Nanobody recognition of a Flavobacterium carboxypeptidase-like regulatory domain-containing protein

The starting design is a 123-residue nanobody that sits against the strands of its target, a carboxypeptidase-like regulatory domain-containing protein from Flavobacterium. All structures and outcomes here are computed predictions, untested by experiment.

Target sequence: MKNFLIALFLGLSAIVYSQNNLKGNVSNINKEKIKGVLVAIPELHKETTTDEFGNFKFDKLASGSFSIIFSHPNYDGYTSIVVLNKKENSYDVVLLEEHTKK

Starting nanobody: QVQLVESGGGLVQAGGSLRLSCAASGRTSGILLTAWFRQAPGKEREFVAAVNRRGILQYADSVKGRFTISRDNAKNTVFLQMNSLKPEDTAVYYCAALALERSGGRRSYSPYWGQGTQVTVSS

Predicted starting complex, target first:
């Protein structure tokens, strides 16, 4: 009995069940793109950050409905539901500034 | 530790209305989002509606215009008003919440689920 057969079956199963991609863009109310936003999907234990153009991407996600969390030190945190029911999914977010100087 | 208890399910004629309640107890201050899901026999669980901490509402396309989610912060209770009910709305309805929790200075996001309440819409 070889360990490679067990690993192959587990790998093949993961590929079959994880076929959804999710991408999106994060901006503020002035349509400025926000870099460095933490984007997390807790149910899937996945996270990433937005790039200099405000873009984020996840590959090979399970199908379903999951929480998605957006966090950045200069903006109010935002939590929503994302529905992943097709191969290509998109979700754009506008964050509101919370840290105002008064 | 968050506990969710649904109520308000039952049998109703097509075209009728029901109001579901989801009462949250325990460490409710960390709840970031509360949502309703439903599961019909032989089908996968599906998203129905959600309200987040900022009060932003989301609805599945199949229920838009018929269902209304709302929240009473003073009672830690979220409601689902279901109008113009159809036989295809027959399902067990589940309340779910996502909570931010801290343990030993670490943050984690924990989902919690209620027991479900049966909604049956007869033709």
């Amino acid at each position: 009995m070889k360990n490679f057969l067990i690993a192959l079956f587990l790998g093949l199963s993961a590929i079959v069940y994880s076929q959804n991609n999710l991408k999106g863009n994060v901006s503020n109310i002035n349509k400025e793109k926000i870099k460095g936003v933490l984007v997390a999907i807790p149910e899937l234990h996945k996270e990433t950050t937005t790039d200099e153009f405000g873009n984020f991407k996840f590959d090979k996600l399970a199908s379903g409905s999951f929480s998605i969390i957006f966090s950045h030190p200069n903006y109010d945190g935002y939590t929503s539901i994302v529905v992943l029911n097709k191969k290509e999914n998109s979700y754009d977010v506008v964050l509101l500034e919370e840290h105002t100087k008064k | 530790q968050v506990q969710l208890v649904e109520s308000g399910g039952g049998l109703v004629q097509a075209g009728g209305s029901l109001r579901l309640s989801c009462a949250a107890s325990g460490r409710t201050s960390g709840i970031l989002l509360t949502a309703w899901f439903r599961q019909a026999p032989g089908k996968e669980r599906e998203f129905v509606a959600a309200v987040n901490r900022r009060g932003i509402l989301q609805y599945a396309d199949s229920v838009k215009g018929r269902f209304t989610i709302s929240r009473d912060n003073a009672k830690n209770t979220v409601f689902l008003q279901m109008n113009s009910l159809k036989p295809e709305d027959t399902a067990v309805y589940y309340c779910a919440a996502l909570a931010l929790e801290r343990s030993g200075g670490r943050r984690s996001y924990s989902p919690y689920w209620g027991q479900g309440t049966q909604v049956t819409v007869s033709s």

Numbering is sequential along each chain, without an antibody scheme. In the binder's CDR1 loop, Leu32 rests on target Thr79, and Leu33 lies along Thr79, Ser80 and Ile81. In CDR2, Asn52 hydrogen-bonds to the backbone of target Thr79, Arg54 meets target Tyr78 and Leu96, and Gln58 bonds to target Ser80 and the Ile81 backbone. Framework Phe47 touches target Ser65 and Ile81. From CDR3, Leu98 and Tyr109 cover target Ile69, with the tyrosine also reaching Pro42.

Variant 1. Swapping binder leucine 100 to glutamate gives a predicted gain over the starting design. Neither side chain holds a lasting contact with the target from this CDR3 position, so the contacts do not explain the result. Glu100 is carried forward in what is now the current lead.

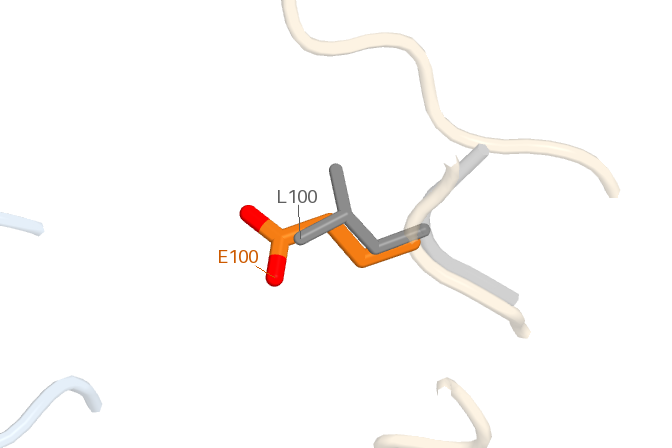
Leucine 100 to glutamate, with the old side chain gray and the new one orange; target residues, blue in close-ups, are too distant to appear here. Throughout, dashed lines are the polar contacts of just the one model drawn; the text counts only contacts that most of the models share.

Variant 2. With arginine 54 to tyrosine and leucine 98 to phenylalanine, the nanobody is predicted to bind better. In the current lead, Arg54 only grazes target Asp76 and Gly77. Tyr54 nestles against target Asp76, Tyr78, Leu95 and Leu96 and hydrogen-bonds to the backbones of Asp76 and Leu96, a setting that plausibly suits a ring with a polar tip. Phe98 keeps the leucine's contact with target Ser67 but leaves Ile69. Binder Arg53 and Arg102 gain salt bridges to target Asp76 and Glu98, respectively, while binder Gln58 loses its bond to Ser80. This comparison cannot divide the credit, and both swaps enter the current lead.

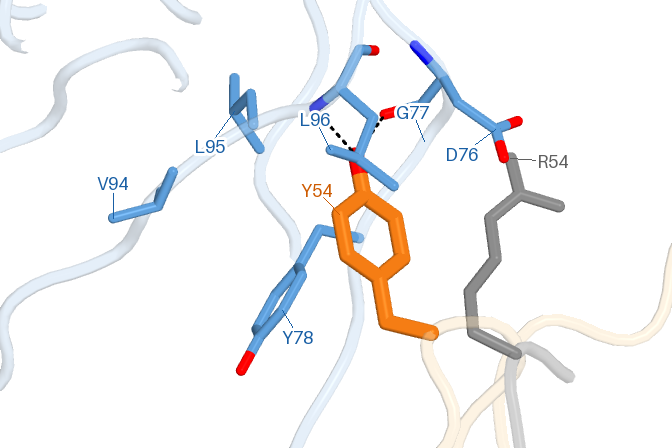
Arginine 54 to tyrosine, among target Asp76, Tyr78, Leu95 and Leu96.

Variant 3. Changing leucine 32 to aspartate is expected to reduce affinity sharply. The CDR1 leucine lies against target Gly77 and Thr79, whereas aspartate offers only a hydrogen bond to Thr79. Binder Arg53 also loses its salt bridge to target Asp76. The new bond probably cannot repay the lost packing and the cost of drawing a charge out of water.

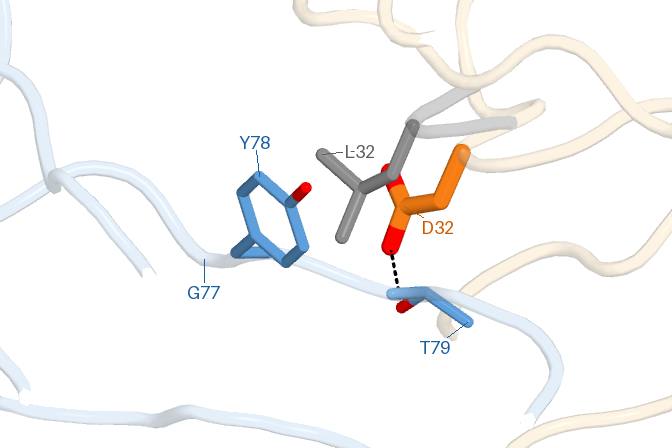
Leucine 32 to aspartate, beside target Gly77, Tyr78 and Thr79.

Variant 4. Pairing leucine 32 to aspartate with arginine 107 to tyrosine brings a predicted loss. Asp32 only brushes target Thr79. In CDR3, the Arg107 salt bridge to target Glu98 gives way to a faint tyrosine contact with Ser71, and the salt bridges of binder Arg53 and Arg102 also disappear. The setback is smaller than with Asp32 alone, for reasons the contacts leave unclear.

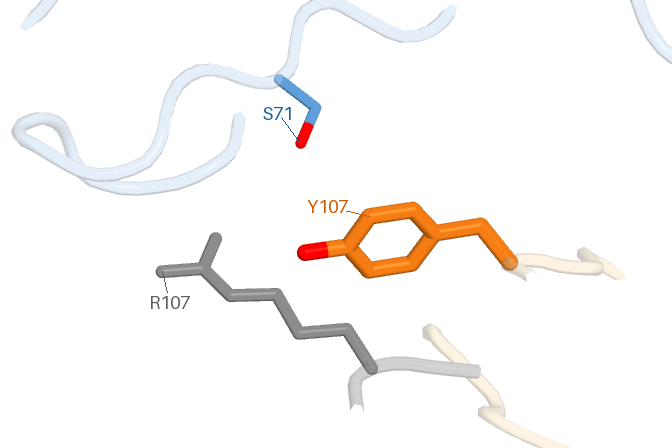
Arginine 107 to tyrosine near target Ser71, with the old binder laid onto the new pose.

Variant 5. A nanobody carrying leucine 33 to methionine and arginine 107 to asparagine is less likely to bind, by the model. Met33 covers the same target stretch as leucine, Thr79 to Ile81. Asn107 trades the salt bridge with target Glu98 for hydrogen bonds to Ser71 and the His72 backbone, while binder Tyr54 loses hold of target Asp76 and Leu95. That loosening may outweigh the new bonds, though neither swap can be singled out.

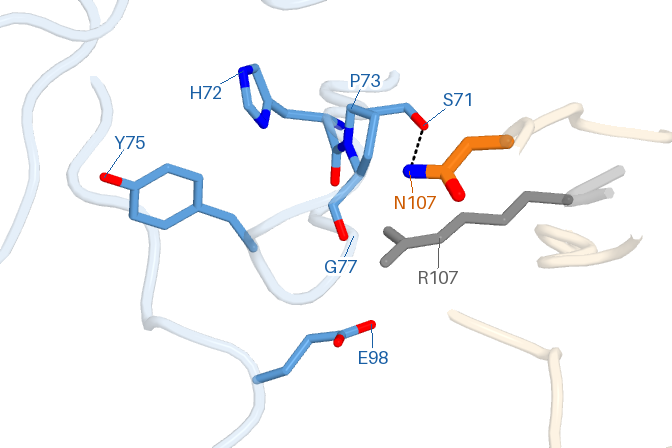
Arginine 107 to asparagine, with target Ser71, His72 and Glu98.

Variant 6. Returning tyrosine 54 to arginine is expected to reduce affinity. Arginine still touches target Tyr78 and Leu96 and finds the Val94 backbone, but it lacks the tyrosine's backbone bonds and its packing against Asp76 and Leu95. The neighbouring binder Arg53 loses its salt bridge too. Because Phe98 stays in place, this variant shows that Tyr54 contributes in its own right.

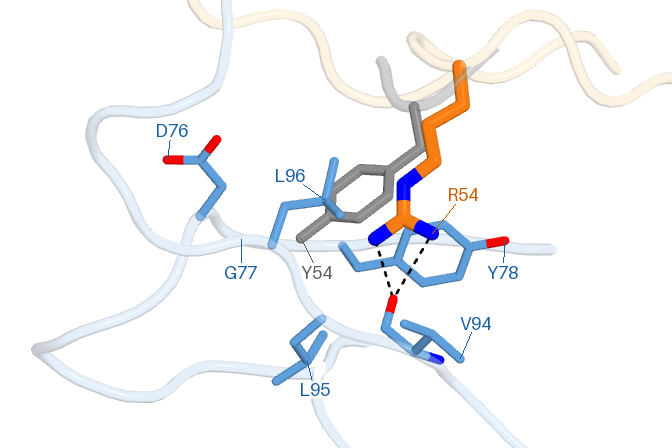
Tyrosine 54 to arginine, facing target Asp76, Tyr78, Val94 and Leu96.

Variant 7. The swap of alanine 50 to methionine yields a predicted loss. This CDR2 alanine scarcely reaches target Ile81. Methionine does settle against it, but binder Gln58 stops doing so, which suggests that the longer side chain merely displaces a useful neighbour.

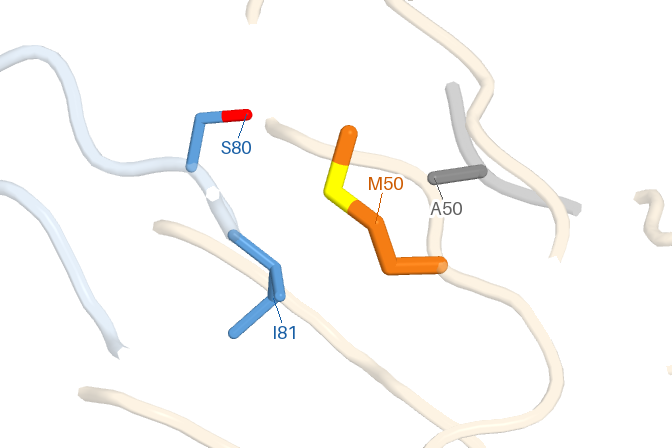
Alanine 50 to methionine, next to target Ser80 and Ile81.

Variant 8. With leucine 33 to valine and arginine 107 to phenylalanine, the design is predicted to bind far worse. The shorter Val33 retains target Thr79 but no longer reaches Ser80 or Ile81. Phe107 finds no stable partner, and target Glu98 loses its salt bridges to both binder Arg107 and Arg102. Reduced strand coverage and lost charge pairing could each contribute.

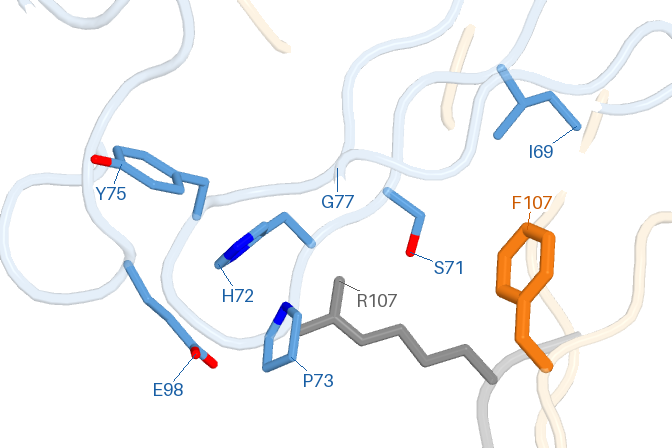
Arginine 107 to phenylalanine, shown with target Ser71, His72, Pro73 and Glu98.

Variant 9. Swapping glutamine 58 to arginine makes the nanobody less likely to bind, by the model. Both residues hydrogen-bond to the backbone of target Ile81, but only glutamine also packs against that residue. The shorter, neutral side chain seems to fit this part of the strand more closely.

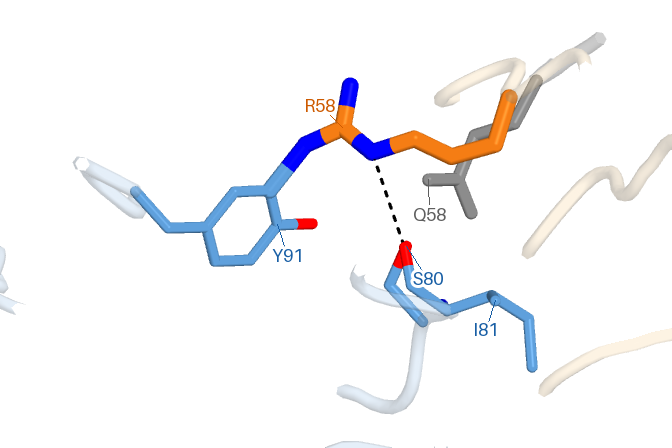
Glutamine 58 to arginine, near target Ser80, Ile81 and Tyr91.

Variant 10. Together, arginine 53 to lysine and tyrosine 109 to leucine produce a large predicted loss. Lys53 keeps the positive charge in CDR2 but not the salt bridge to target Asp76. Leu109 touches target Pro42, Ile69 and Thr79, yet has no hydroxyl to bond with Ser71. Binder Asn52 and Tyr54 also lose their bonds to the target backbone at Thr79 and Asp76. Broader nonpolar contact apparently cannot replace these polar links, although each swap's share is unknown.

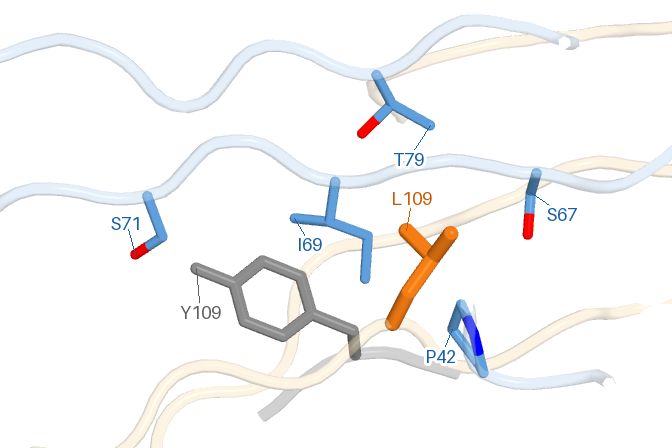
Tyrosine 109 to leucine, among target Pro42, Ile69, Ser71 and Thr79.

Variant 11. Changing tyrosine 109 to lysine leaves the design far less likely to bind, by the model. Tyrosine lays its ring on target Ile69 and hydrogen-bonds to Ser71. The lysine variant cannot be placed reliably on the target, so its contacts are unknown. A flexible, charged chain is probably a poor substitute for a ring over isoleucine.

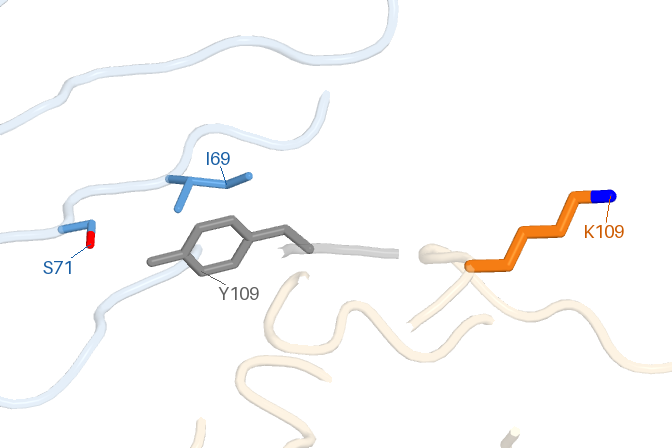
Tyrosine 109 to lysine near target Ile69 and Ser71, with the variant laid onto the earlier design's pose.

Variant 12. Combining tyrosine 54 to aspartate with tyrosine 109 to histidine is expected to reduce affinity greatly. Again no trustworthy arrangement of the complex emerges. Asp54 would bring a negative charge near target Asp76 and offer little to Tyr78, Leu95 and Leu96, while His109 might not span target Ile69 and Ser71. Both explanations are chemical inference only.

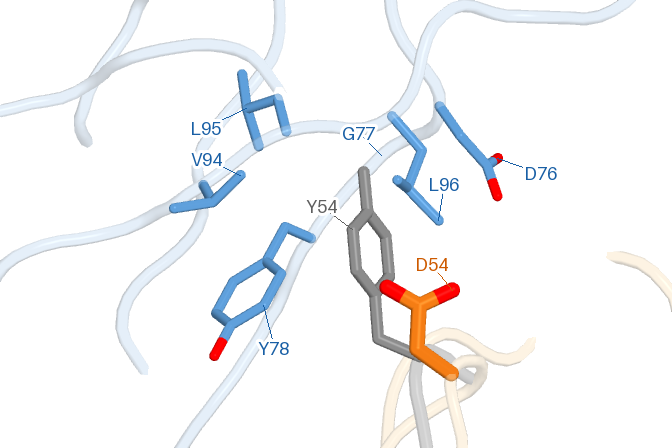
Tyrosine 54 to aspartate near target Asp76, Tyr78 and Leu96, with the variant laid onto the earlier design's pose.

Variant 13. The single swap of arginine 53 to tyrosine is expected to enhance affinity. The salt bridge to target Asp76 becomes a hydrogen bond accompanied by packing against the same residue. An exposed salt bridge competes with water and restrains a flexible side chain, so a ring that both touches and bonds may be worth more. Tyr53 joins the current lead.

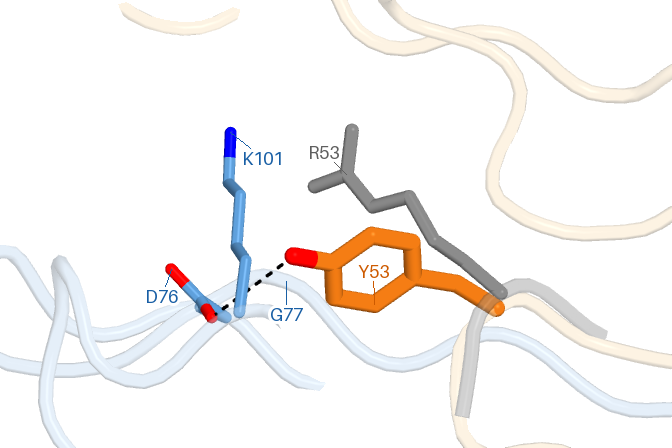
Arginine 53 to tyrosine, beside target Asp76, Gly77 and Lys101.

Variant 14. Changing asparagine 52 to tryptophan causes a steep predicted loss. The small CDR2 amide bonds to the backbone of target Thr79. Tryptophan gives up that bond and spreads across target Ile69, Gly77, Tyr78 and Thr79, with the nanobody sitting differently. Its bulk probably cannot fit the original arrangement.

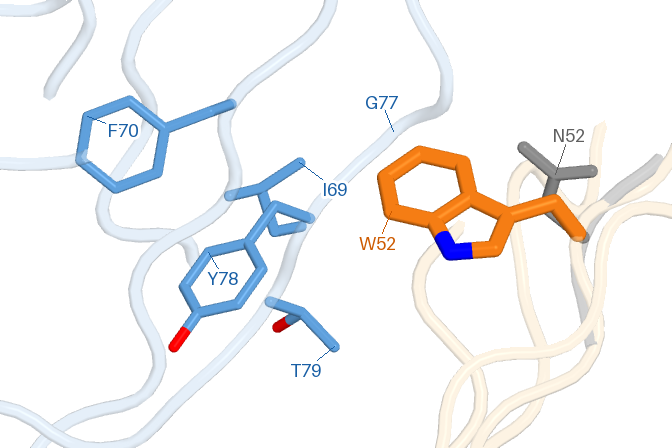
Asparagine 52 to tryptophan near target Ile69, Tyr78 and Thr79, with the old binder laid onto the new pose.

Variant 15. With tyrosine 54 to leucine and arginine 107 to asparagine, the nanobody is predicted to bind much worse. In the current lead, Arg107 now bonds to the backbones of target His72, Pro73 and Tyr75, while Tyr54 spans target Asp76 and Leu96. Neither replacement keeps a persistent contact. Binder Arg102 also loses its salt bridge and Tyr109 its bond to target Ser71, so the disruption is widespread and cannot be assigned to one swap.

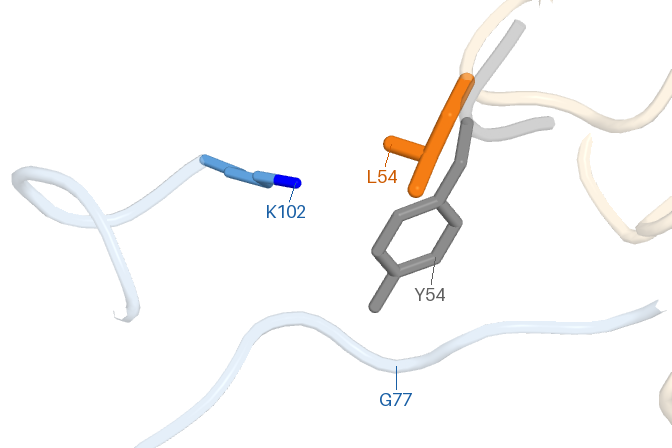
Tyrosine 54 to leucine with target Gly77 and Lys102, the old binder laid onto the new pose.

Variant 16. Swapping leucine 32 to isoleucine gives a large predicted loss. Isoleucine keeps the contact with target Thr79 but misses Gly77. Since the two side chains share size and nonpolar character, branching closer to the backbone may be the cause, though so small a contact change hardly explains so large an effect.

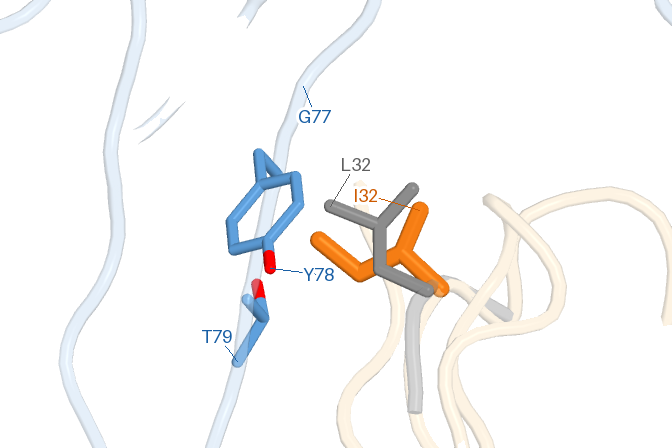
Leucine 32 to isoleucine, alongside target Gly77, Tyr78 and Thr79.

Variant 17. The swap of tyrosine 54 to arginine, now beside Tyr53, is expected to reduce affinity severely. Arginine forms salt bridges with target Asp76 and Glu98 but abandons Tyr78, Leu95, Leu96 and the tyrosine's backbone bonds. Binder Asn52 and Tyr109 lose their hydrogen bonds, and Tyr53 no longer rests on target Asp76. Matching charges appears to matter less here than filling the site.

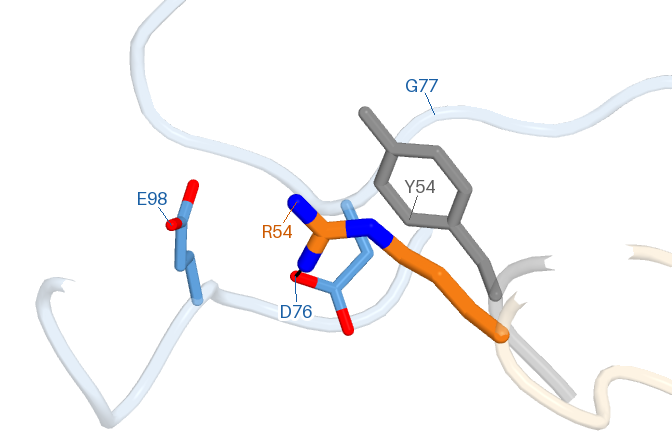
Tyrosine 54 to arginine near target Asp76, Gly77 and Glu98, with the old binder laid onto the new pose.

The best design overall is variant 13, which carries arginine 53 to tyrosine, arginine 54 to tyrosine, leucine 98 to phenylalanine and leucine 100 to glutamate. It is predicted to bind far better than the starting design, and its interface is modelled with confidence.

Final nanobody: QVQLVESGGGLVQAGGSLRLSCAASGRTSGILLTAWFRQAPGKEREFVAAVNYYGILQYADSVKGRFTISRDNAKNTVFLQMNSLKPEDTAVYYCAAFAEERSGGRRSYSPYWGQGTQVTVSS

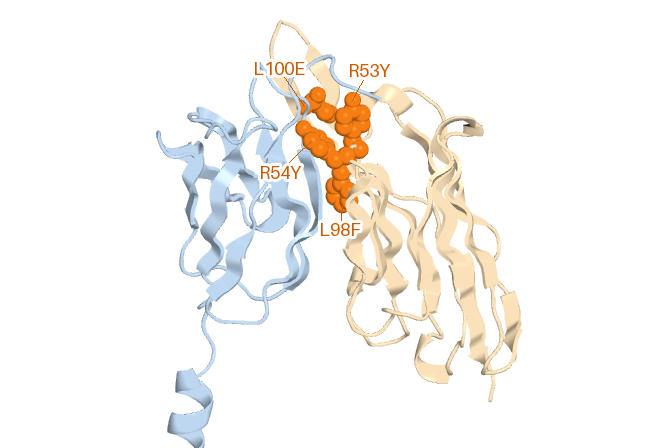
The whole final complex, with the target pale blue, the binder pale orange and the side chains that differ from the start as orange spheres.

Against this target, the predictions favor side chains that combine packing with hydrogen bonding. Binder Tyr54 fills the site formed by target Asp76, Tyr78, Leu95 and Leu96, binder Tyr53 adds a hold on Asp76, and binder Tyr109 covers target Ile69 and Ser71. Along the target stretch from Gly77 to Ile81, they favor leucine at binder position 32, neutral amides at 52 and 58 that bond to the backbone, and a small residue at 50.

Support for binder Leu33 on that strand and Arg107 at the adjoining target loop is less direct, since both are changed only in paired swaps. Binder Arg102 pairs with target Glu98 but is never varied, Phe98 has no separately established benefit, and Glu100 is favored without a lasting contact.

The predictions disfavor charge or altered branching at binder position 32, added bulk at 50 or 52, arginine at 54 or 58, and lysine at 109. A new salt bridge or a wider contact is not expected to enhance affinity when it costs the tyrosine packing and backbone hydrogen bonds already in place.